# Substitutions in a minibinder against a CBS domain-containing protein

The target, a CBS domain-containing protein from Streptomycetaceae: MTTDVVTVEPYTSLTAVAACMREADVGCVLVISDDALHGLVTDRDIAVRVIAEGLIAGSITALEAASGDLVTVTPDTSLCEASTLMRDHALRRLPVVDEGRIVGLLSLGDIASTPHAQEVLIALNNAPANH

The starting binder, 78 residues long: EAEVEEFPEDDNGIHAVLEYGPRKSKIYMRFVRNEDGSAEIPSVILLKEIGSKKLTRKEYPEVWRALHEAAEEILKQL

Predicted complex (target, then binder):
Amino acid sequence: MTTDVVTVEPYTSLTAVAACMREADVGCVLVISDDALHGLVTDRDIAVRVIAEGLIAGSITALEAASGDLVTVTPDTSLCEASTLMRDHALRRLPVVDEGRIVGLLSLGDIASTPHAQEVLIALNNAPANH
Amino acid sequence: EAEVEEFPEDDNGIHAVLEYGPRKSKIYMRFVRNEDGSAEIPSVILLKEIGSKKLTRKEYPEVWRALHEAAEEILKQL
Repeated sequence: MTTDVVTVEPYTSLTAVAACMREADVGCVLVISDDALHGLVTDRDIAVRVIAEGLIAGSITALEAASGDLVTVTPDTSLCEASTLMRDHALRRLPVVDEGRIVGLLSLGDIASTPHAQEVLIALNNAPANH
Repeated sequence: EAEVEEFPEDDNGIHAVLEYGPRKSKIYMRFVRNEDGSAEIPSVILLKEIGSKKLTRKEYPEVWRALHEAAEEILKQL
């Protein structure tokens, strides 16, 4: 589990978001205000849904680019259960929430040594891009 | 009825979080002033306890109408 999570405010421009990703060397940031997790933005989201559609990143905010239909886990969620969620929803990352607060981000790489990682990779390869 | 928590105005327009409806749902909108003085709203997003949902005008026309009225009211005060 990664606890070194990069966050941005909802009104942050995508240009600033991309700069933040570069400075922190991350491919994903969380959109948070008032301790509420509103969504997440990936570098793929910027390329696929913004730049490829001809939108101007400086005119789009983090909240507008974010994926807001979130599947989350808790610190007590087993790796087996987390892998099942990633497989069933075709997700590479799950925010970790404890008592309503974001505490980390679980990635496919964090579970790569488990037997379930292969099943998740197969599901991701067969699914439309969604994160 | 909408109640507004303002975000700062910047190059992307005006950002507002409003409370809407009897459950007082929080809705984010970004809106800009057109050349004729009317409001244009490129984005409307429902803020949930965890996550968010983009609201389209086609699926939620009454929400969009109320937010457009709120946006024009805010523009009068600027």

The binding site spanned the target's helical residues L63 and E64, strand residues L37 and H38, and loops containing Y11, S59 and G68. Binder residues Y28, I45 and L47 gathered around target L63, while R30, S43 and K54 made polar contacts with target E64. Binder H15 lay against target Y11, and the backbone of binder G51 and S52 paired with that of target L37, H38 and G68.

All structures and effects on binding described here were computed, and none was measured in a laboratory. Each trial altered the best design so far, called the reference, and was compared with it.

## Trial 1: S43H and K54L

With S43H and K54L together, predicted affinity fell. S43 had hydrogen-bonded to target E64, and K54 to the backbone of target E64 and A66. A leucine side chain cannot make such bonds, but the variant could not be placed reliably on the target, and neither substitution could be blamed alone.

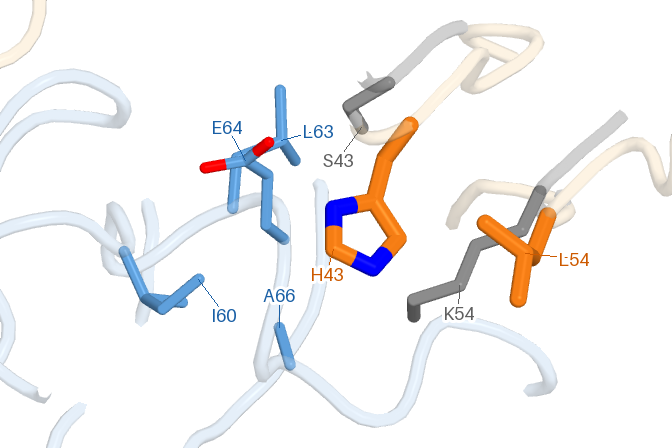
S43H and K54L, with old side chains in gray, new ones in orange, and target I60, L63, E64 and A66 in blue. The close-ups each come from a single predicted structure, whose polar contacts are dashed; a bond that most other predictions lack is treated as absent in the text.

## Trial 2: S43Y

S43Y left predicted affinity about the same. Tyrosine still rested against target E64 but lacked the serine's hydrogen bond. That bond apparently contributed little, or contact with the ring made up for it. The starting design remained the reference.

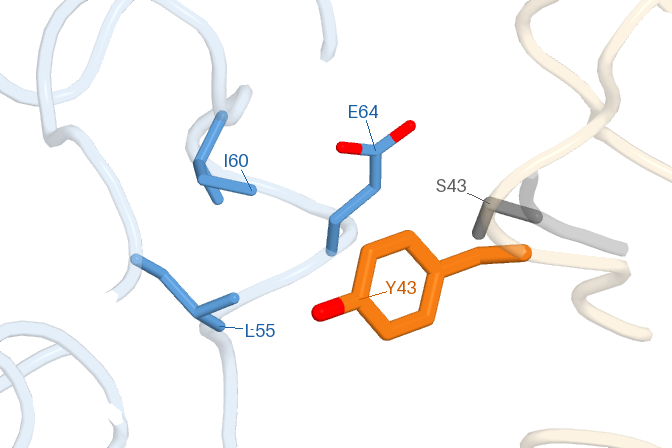
S43Y beside target L55, I60 and E64.

## Trial 3: R30K and I50M

The pair R30K and I50M scored about level with the reference and was not kept. Lysine, positively charged like arginine, preserved the salt bridge to target E64 and the hydrogen bond to the backbone of target S59. Methionine settled against target L37, L70 and V97, which isoleucine had only grazed, yet the added contact brought no net benefit.

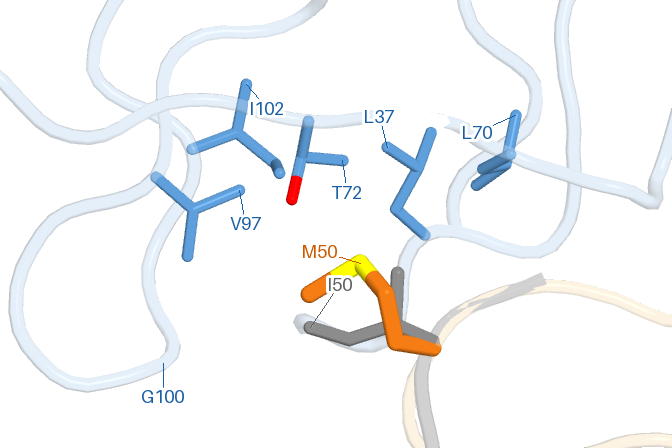
I50M among target L37, L70, T72 and V97.

## Trial 4: G51W

G51W made a poorer predicted binder. The loop glycine had shared a backbone hydrogen bond with target L37, whereas the tryptophan variant had no dependable placement. Glycine fits tight spaces and adopts backbone angles that other residues resist, so either crowding or strain could have been responsible.

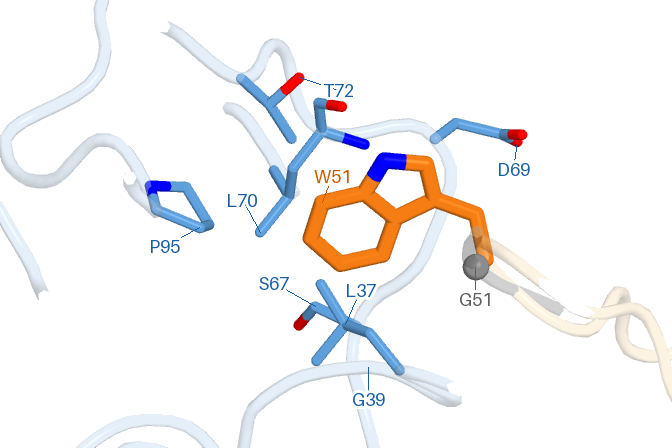
G51W near target L37, S67, D69 and L70.

## Trial 5: S43V

After S43V, predicted affinity held steady and the reference stood. Valine touched target E64 without hydrogen-bonding to it, and binder R30 lost its bond to the backbone of target S59. As with tyrosine, the result suggested that the serine's hydroxyl was dispensable.

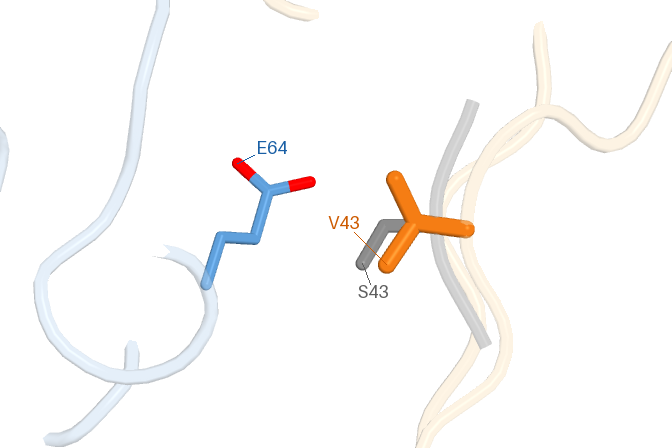
S43V next to target E64.

## Trial 6: E49D

E49D made no appreciable difference by the score and was set aside. Both acidic residues only brushed target A36 and L37, so shortening the side chain probably had little to disturb. Binder K54 also lost its hydrogen bond to the backbone of target E64, at no evident cost.

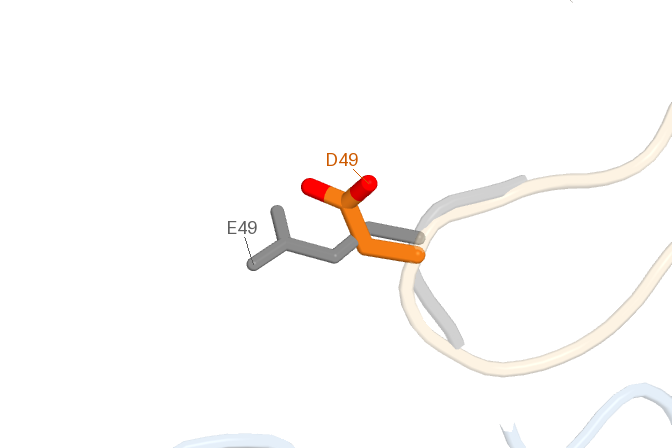
E49D, with no target residue close enough to be drawn.

## Trial 7: S52P and K54E

Combining S52P with K54E caused a steep fall in predicted affinity and left the binding geometry uncertain. S52 had paired its backbone with target H38 and G68, and proline lacks the amide hydrogen used in such pairing. Glutamate likewise could not replace K54 as a donor to the target backbone. Either change might have done the damage.

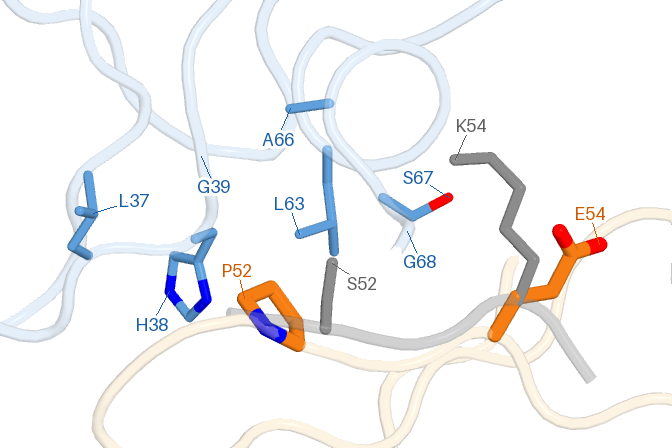
S52P and K54E with target H38, L63, A66 and G68.

## Trial 8: P8I and V17F

P8I and V17F together gave a far better predicted binder, which became the reference. Neither original residue had made steady contact with the target. Now I8 lay against target Y11, and F17 against target P10 and Y11. Proline and tyrosine rings offer broad surfaces to nonpolar side chains, so covering them plausibly drove the gain, although the contribution of each substitution was not separated.

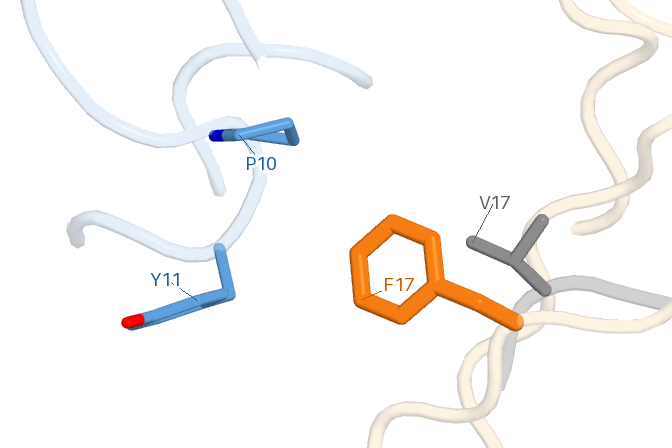
V17F beside target P10 and Y11.

## Trial 9: R30N

R30N was inferior by the score. The salt bridge to target E64 gave way to a hydrogen bond from neutral asparagine, and binder S52 lost its packing against target H38. The acidic target residue seemed to prefer a charged partner to a merely polar one.

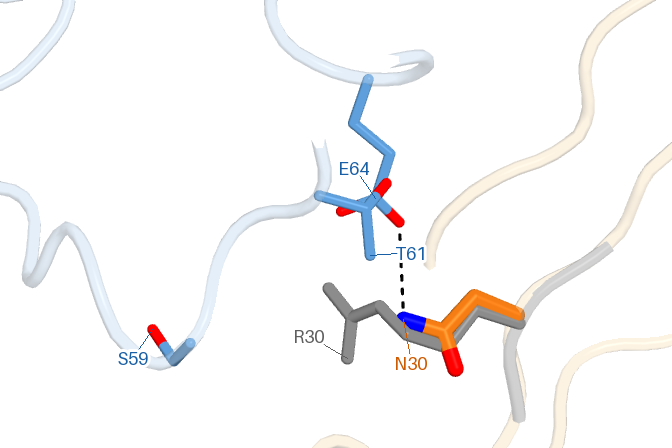
R30N with target S59, T61 and E64.

## Trial 10: Y28F and L47S

When Y28F and L47S were introduced, the modelled interface deteriorated sharply, and no trustworthy bound arrangement emerged. Y28 had contacted target L63, and L47 both target H38 and L63. Replacing leucine with a small polar residue removed much nonpolar surface, a plausible cause, but loss of the tyrosine hydroxyl could also have mattered.

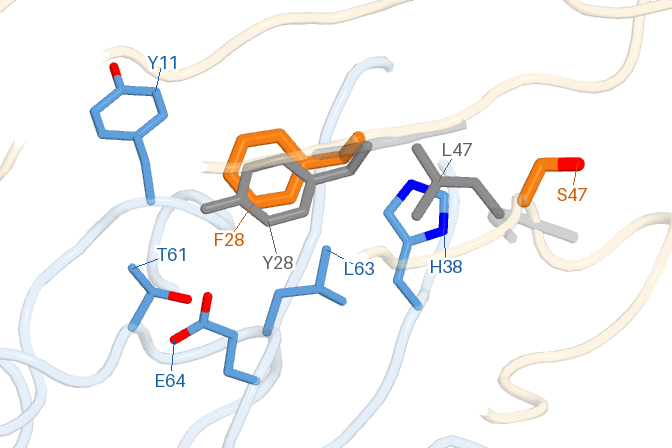
Y28F and L47S, laid onto the earlier design's pose, near target Y11, H38 and L63.

## Trial 11: R30Q

R30Q alone produced a far poorer predicted binder, whose position on the target was unresolved. Glutamine has no charge with which to sustain the salt bridge to target E64, again pointing to a need for a positive side chain. The contacts did not explain why the penalty exceeded that of asparagine.

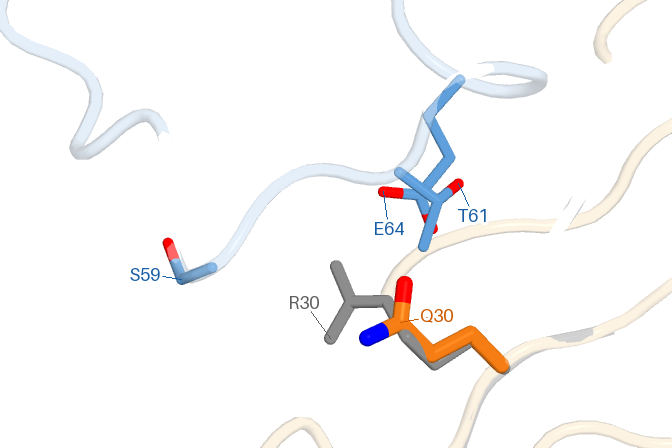
R30Q, overlaid on the earlier design's pose, with target S59, T61 and E64.

## Trial 12: I8M

With I8M, predicted affinity fell. Both side chains touched target Y11, so the contacts gave no clear reason. Isoleucine is branched near the backbone and well suited to strands, and may have presented a firmer surface than flexible methionine.

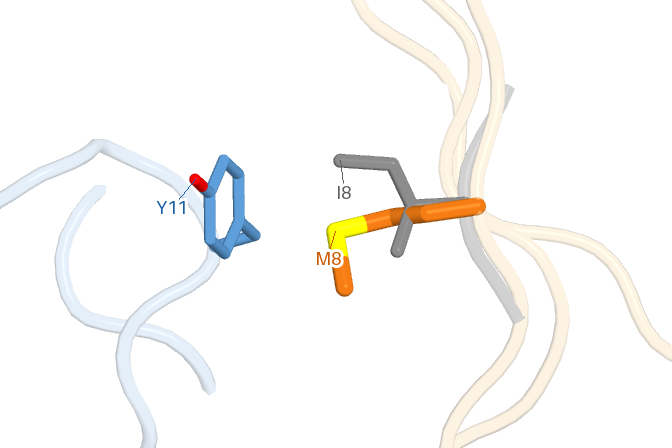
I8M beside target Y11.

## Trial 13: E5K and I45F

The variant carrying E5K and I45F was superior by the score, and both substitutions were carried forward. Position 5 had no steady target contact before or after. F45 kept the contacts with target L63 and E64, perhaps covering them better with its larger ring, though its effect was not isolated.

Nearby contacts shifted as well. Binder K48 gained a backbone hydrogen bond to target H38, while binder L47 let go of target L63 and binder K54 of target E64.

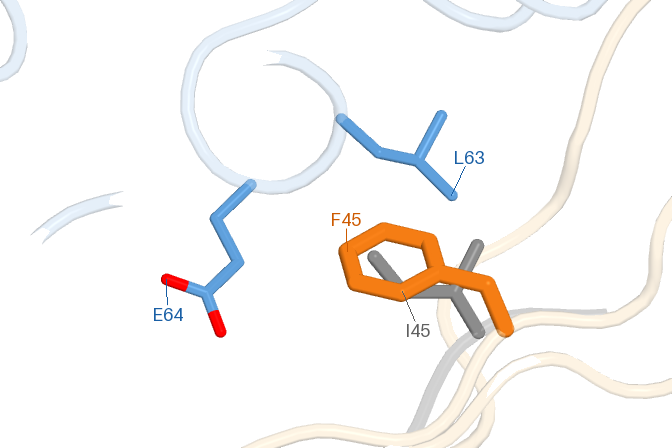
I45F against target L63 and E64.

## Trial 14: Y28L and F45V

Y28L with F45V sent predicted affinity far below that of the reference. Both smaller residues still reached target L63, but position 45 lost target E64 and binder F17 lost target P10. Removing both aromatic rings probably left this part of the interface less well filled.

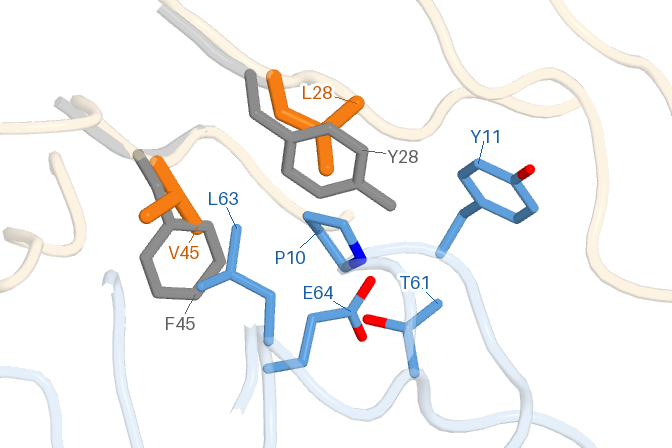
Y28L and F45V with target P10, Y11, L63 and E64.

## Trial 15: F45Y and S52H

Under F45Y and S52H, the modelled interface deteriorated. Y45 retained contact with target L63 and E64. H52 spread across target L63, A66, S67 and G68 but gave up the serine's backbone pairing with target H38, and binder R30 lost a hydrogen bond to target S59. Disturbed pairing, or a new hydroxyl near a nonpolar surface, may have outweighed the extra contact.

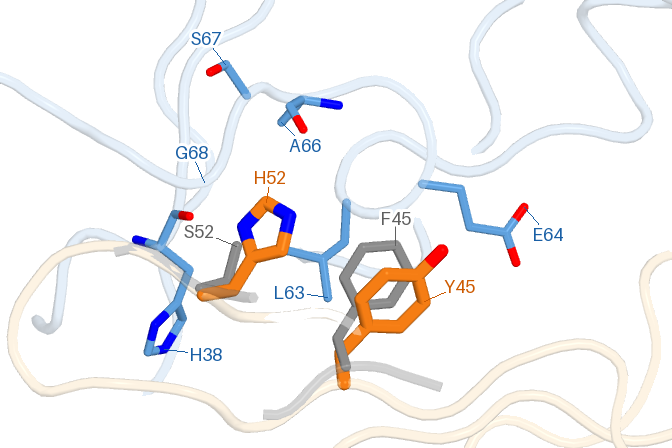
F45Y and S52H among target H38, L63, E64, A66 and G68.

## Trial 16: P42I

P42I raised predicted affinity and entered the reference. Proline had made no steady target contact, and isoleucine only skimmed target E64. Elsewhere, binder Y28 gained contact with target P10 while binder I50 lost target L70. The benefit was probably indirect, since position 42 lay in the same strand as S43 and F45, and isoleucine suits strand geometry better than proline does.

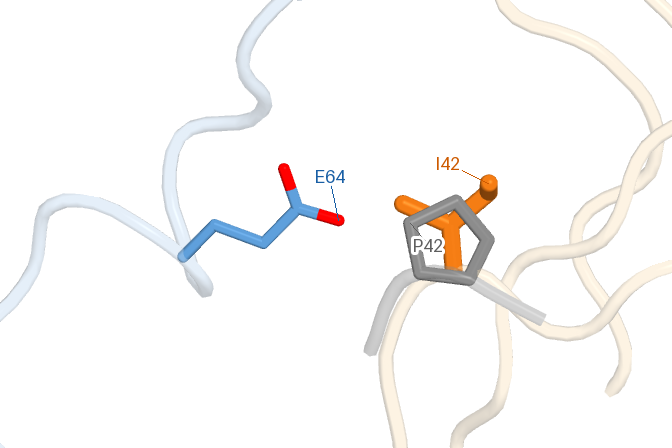
P42I near target E64.

## Trial 17: I42K and I50Y

I42K and I50Y yielded a poorer predicted binder. Lysine lost the marginal contact with target E64, while tyrosine met target V97 as isoleucine had. Binder G51 also lost a backbone hydrogen bond to target H38. A bulky neighbour may have shifted that loop, or lysine may have supported the strand less well.

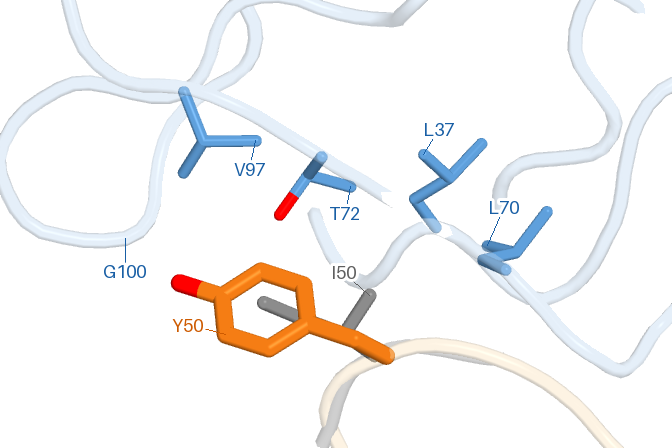
I50Y with target L37, L70, T72 and V97.

## Trial 18: E1S and E49T

E1S and E49T left the modelled interface about as good as before and were not adopted. Position 1 still made no steady contact, and position 49 stayed at the fringe of target A36 and L37. Binder I50 regained contact with target L70 without a clear benefit.

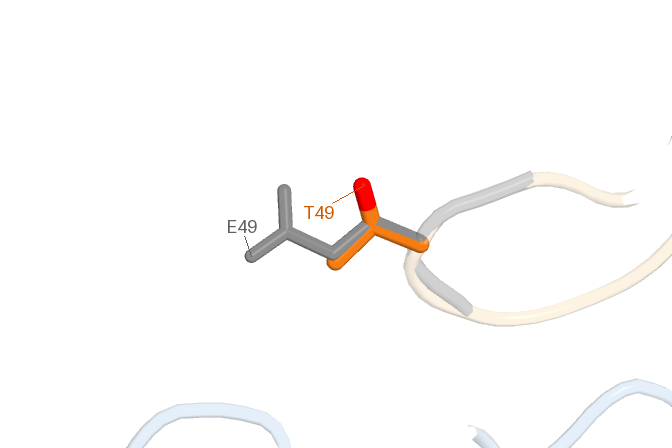
E49T, with no target residue near enough to appear.

## Trial 19: R30E and F45N

The combination of R30E and F45N was far inferior by the score, and the complex could not be modelled with confidence. Glutamate put a negative charge where arginine had paired with target E64, and asparagine removed the ring that covered target L63 and E64. Repulsion and lost packing were both plausible causes.

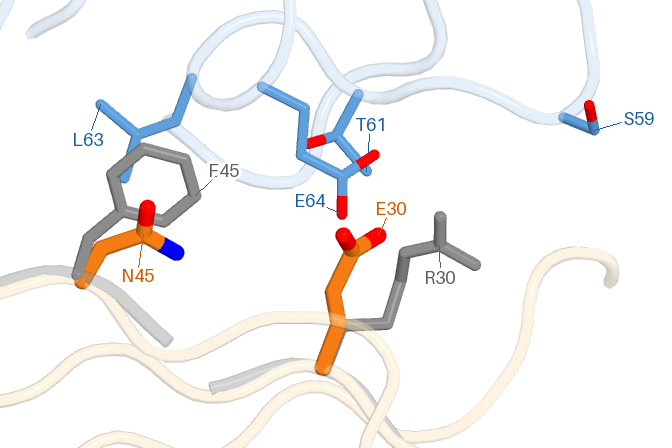
R30E and F45N, placed on the earlier design's pose, with target S59, T61, L63 and E64.

## The final design and what the target wants

The best design came from trial 16 and carried E5K, P8I, V17F, P42I and I45F. It was a far better predicted binder than the start.

Its sequence: EAEVKEFIEDDNGIHAFLEYGPRKSKIYMRFVRNEDGSAEIISVFLLKEIGSKKLTRKEYPEVWRALHEAAEEILKQL

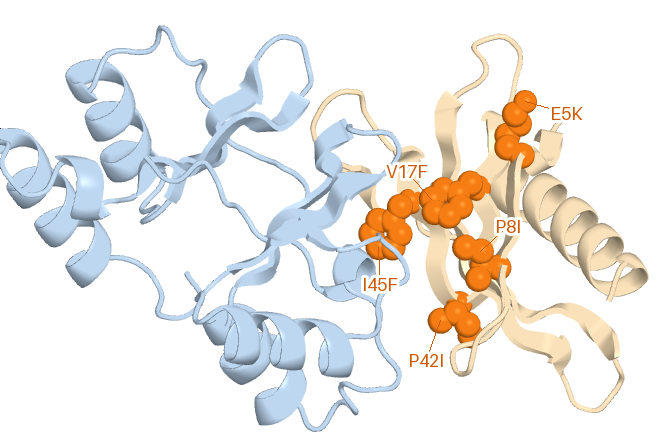
The whole final complex, with the target in pale blue, the binder in pale orange and side chains that differ from the start as orange spheres.

The predictions favored nonpolar cover for target P10, Y11 and L63, supplied by isoleucine at binder position 8 and aromatic rings at 17, 28 and 45, with L47 alongside on target H38. Much of that evidence came from paired substitutions. They also favored a positive residue at binder position 30, arginine or apparently lysine, opposite target E64. Small residues at binder positions 51 and 52 suited backbone pairing with target L37, H38 and G68, and isoleucine was preferred to proline at binder position 42.

The changes to avoid, by these predictions, were neutral or acidic residues at binder position 30, bulk at 51, methionine at 8, and smaller or more polar residues in the cluster formed by 28, 45 and 47. Replacing binder S52 or K54 was also unfavorable, though tested only in combination. Binder position 49 tolerated both replacements tried, and position 43 accepted tyrosine or valine, but neither offered a predicted gain.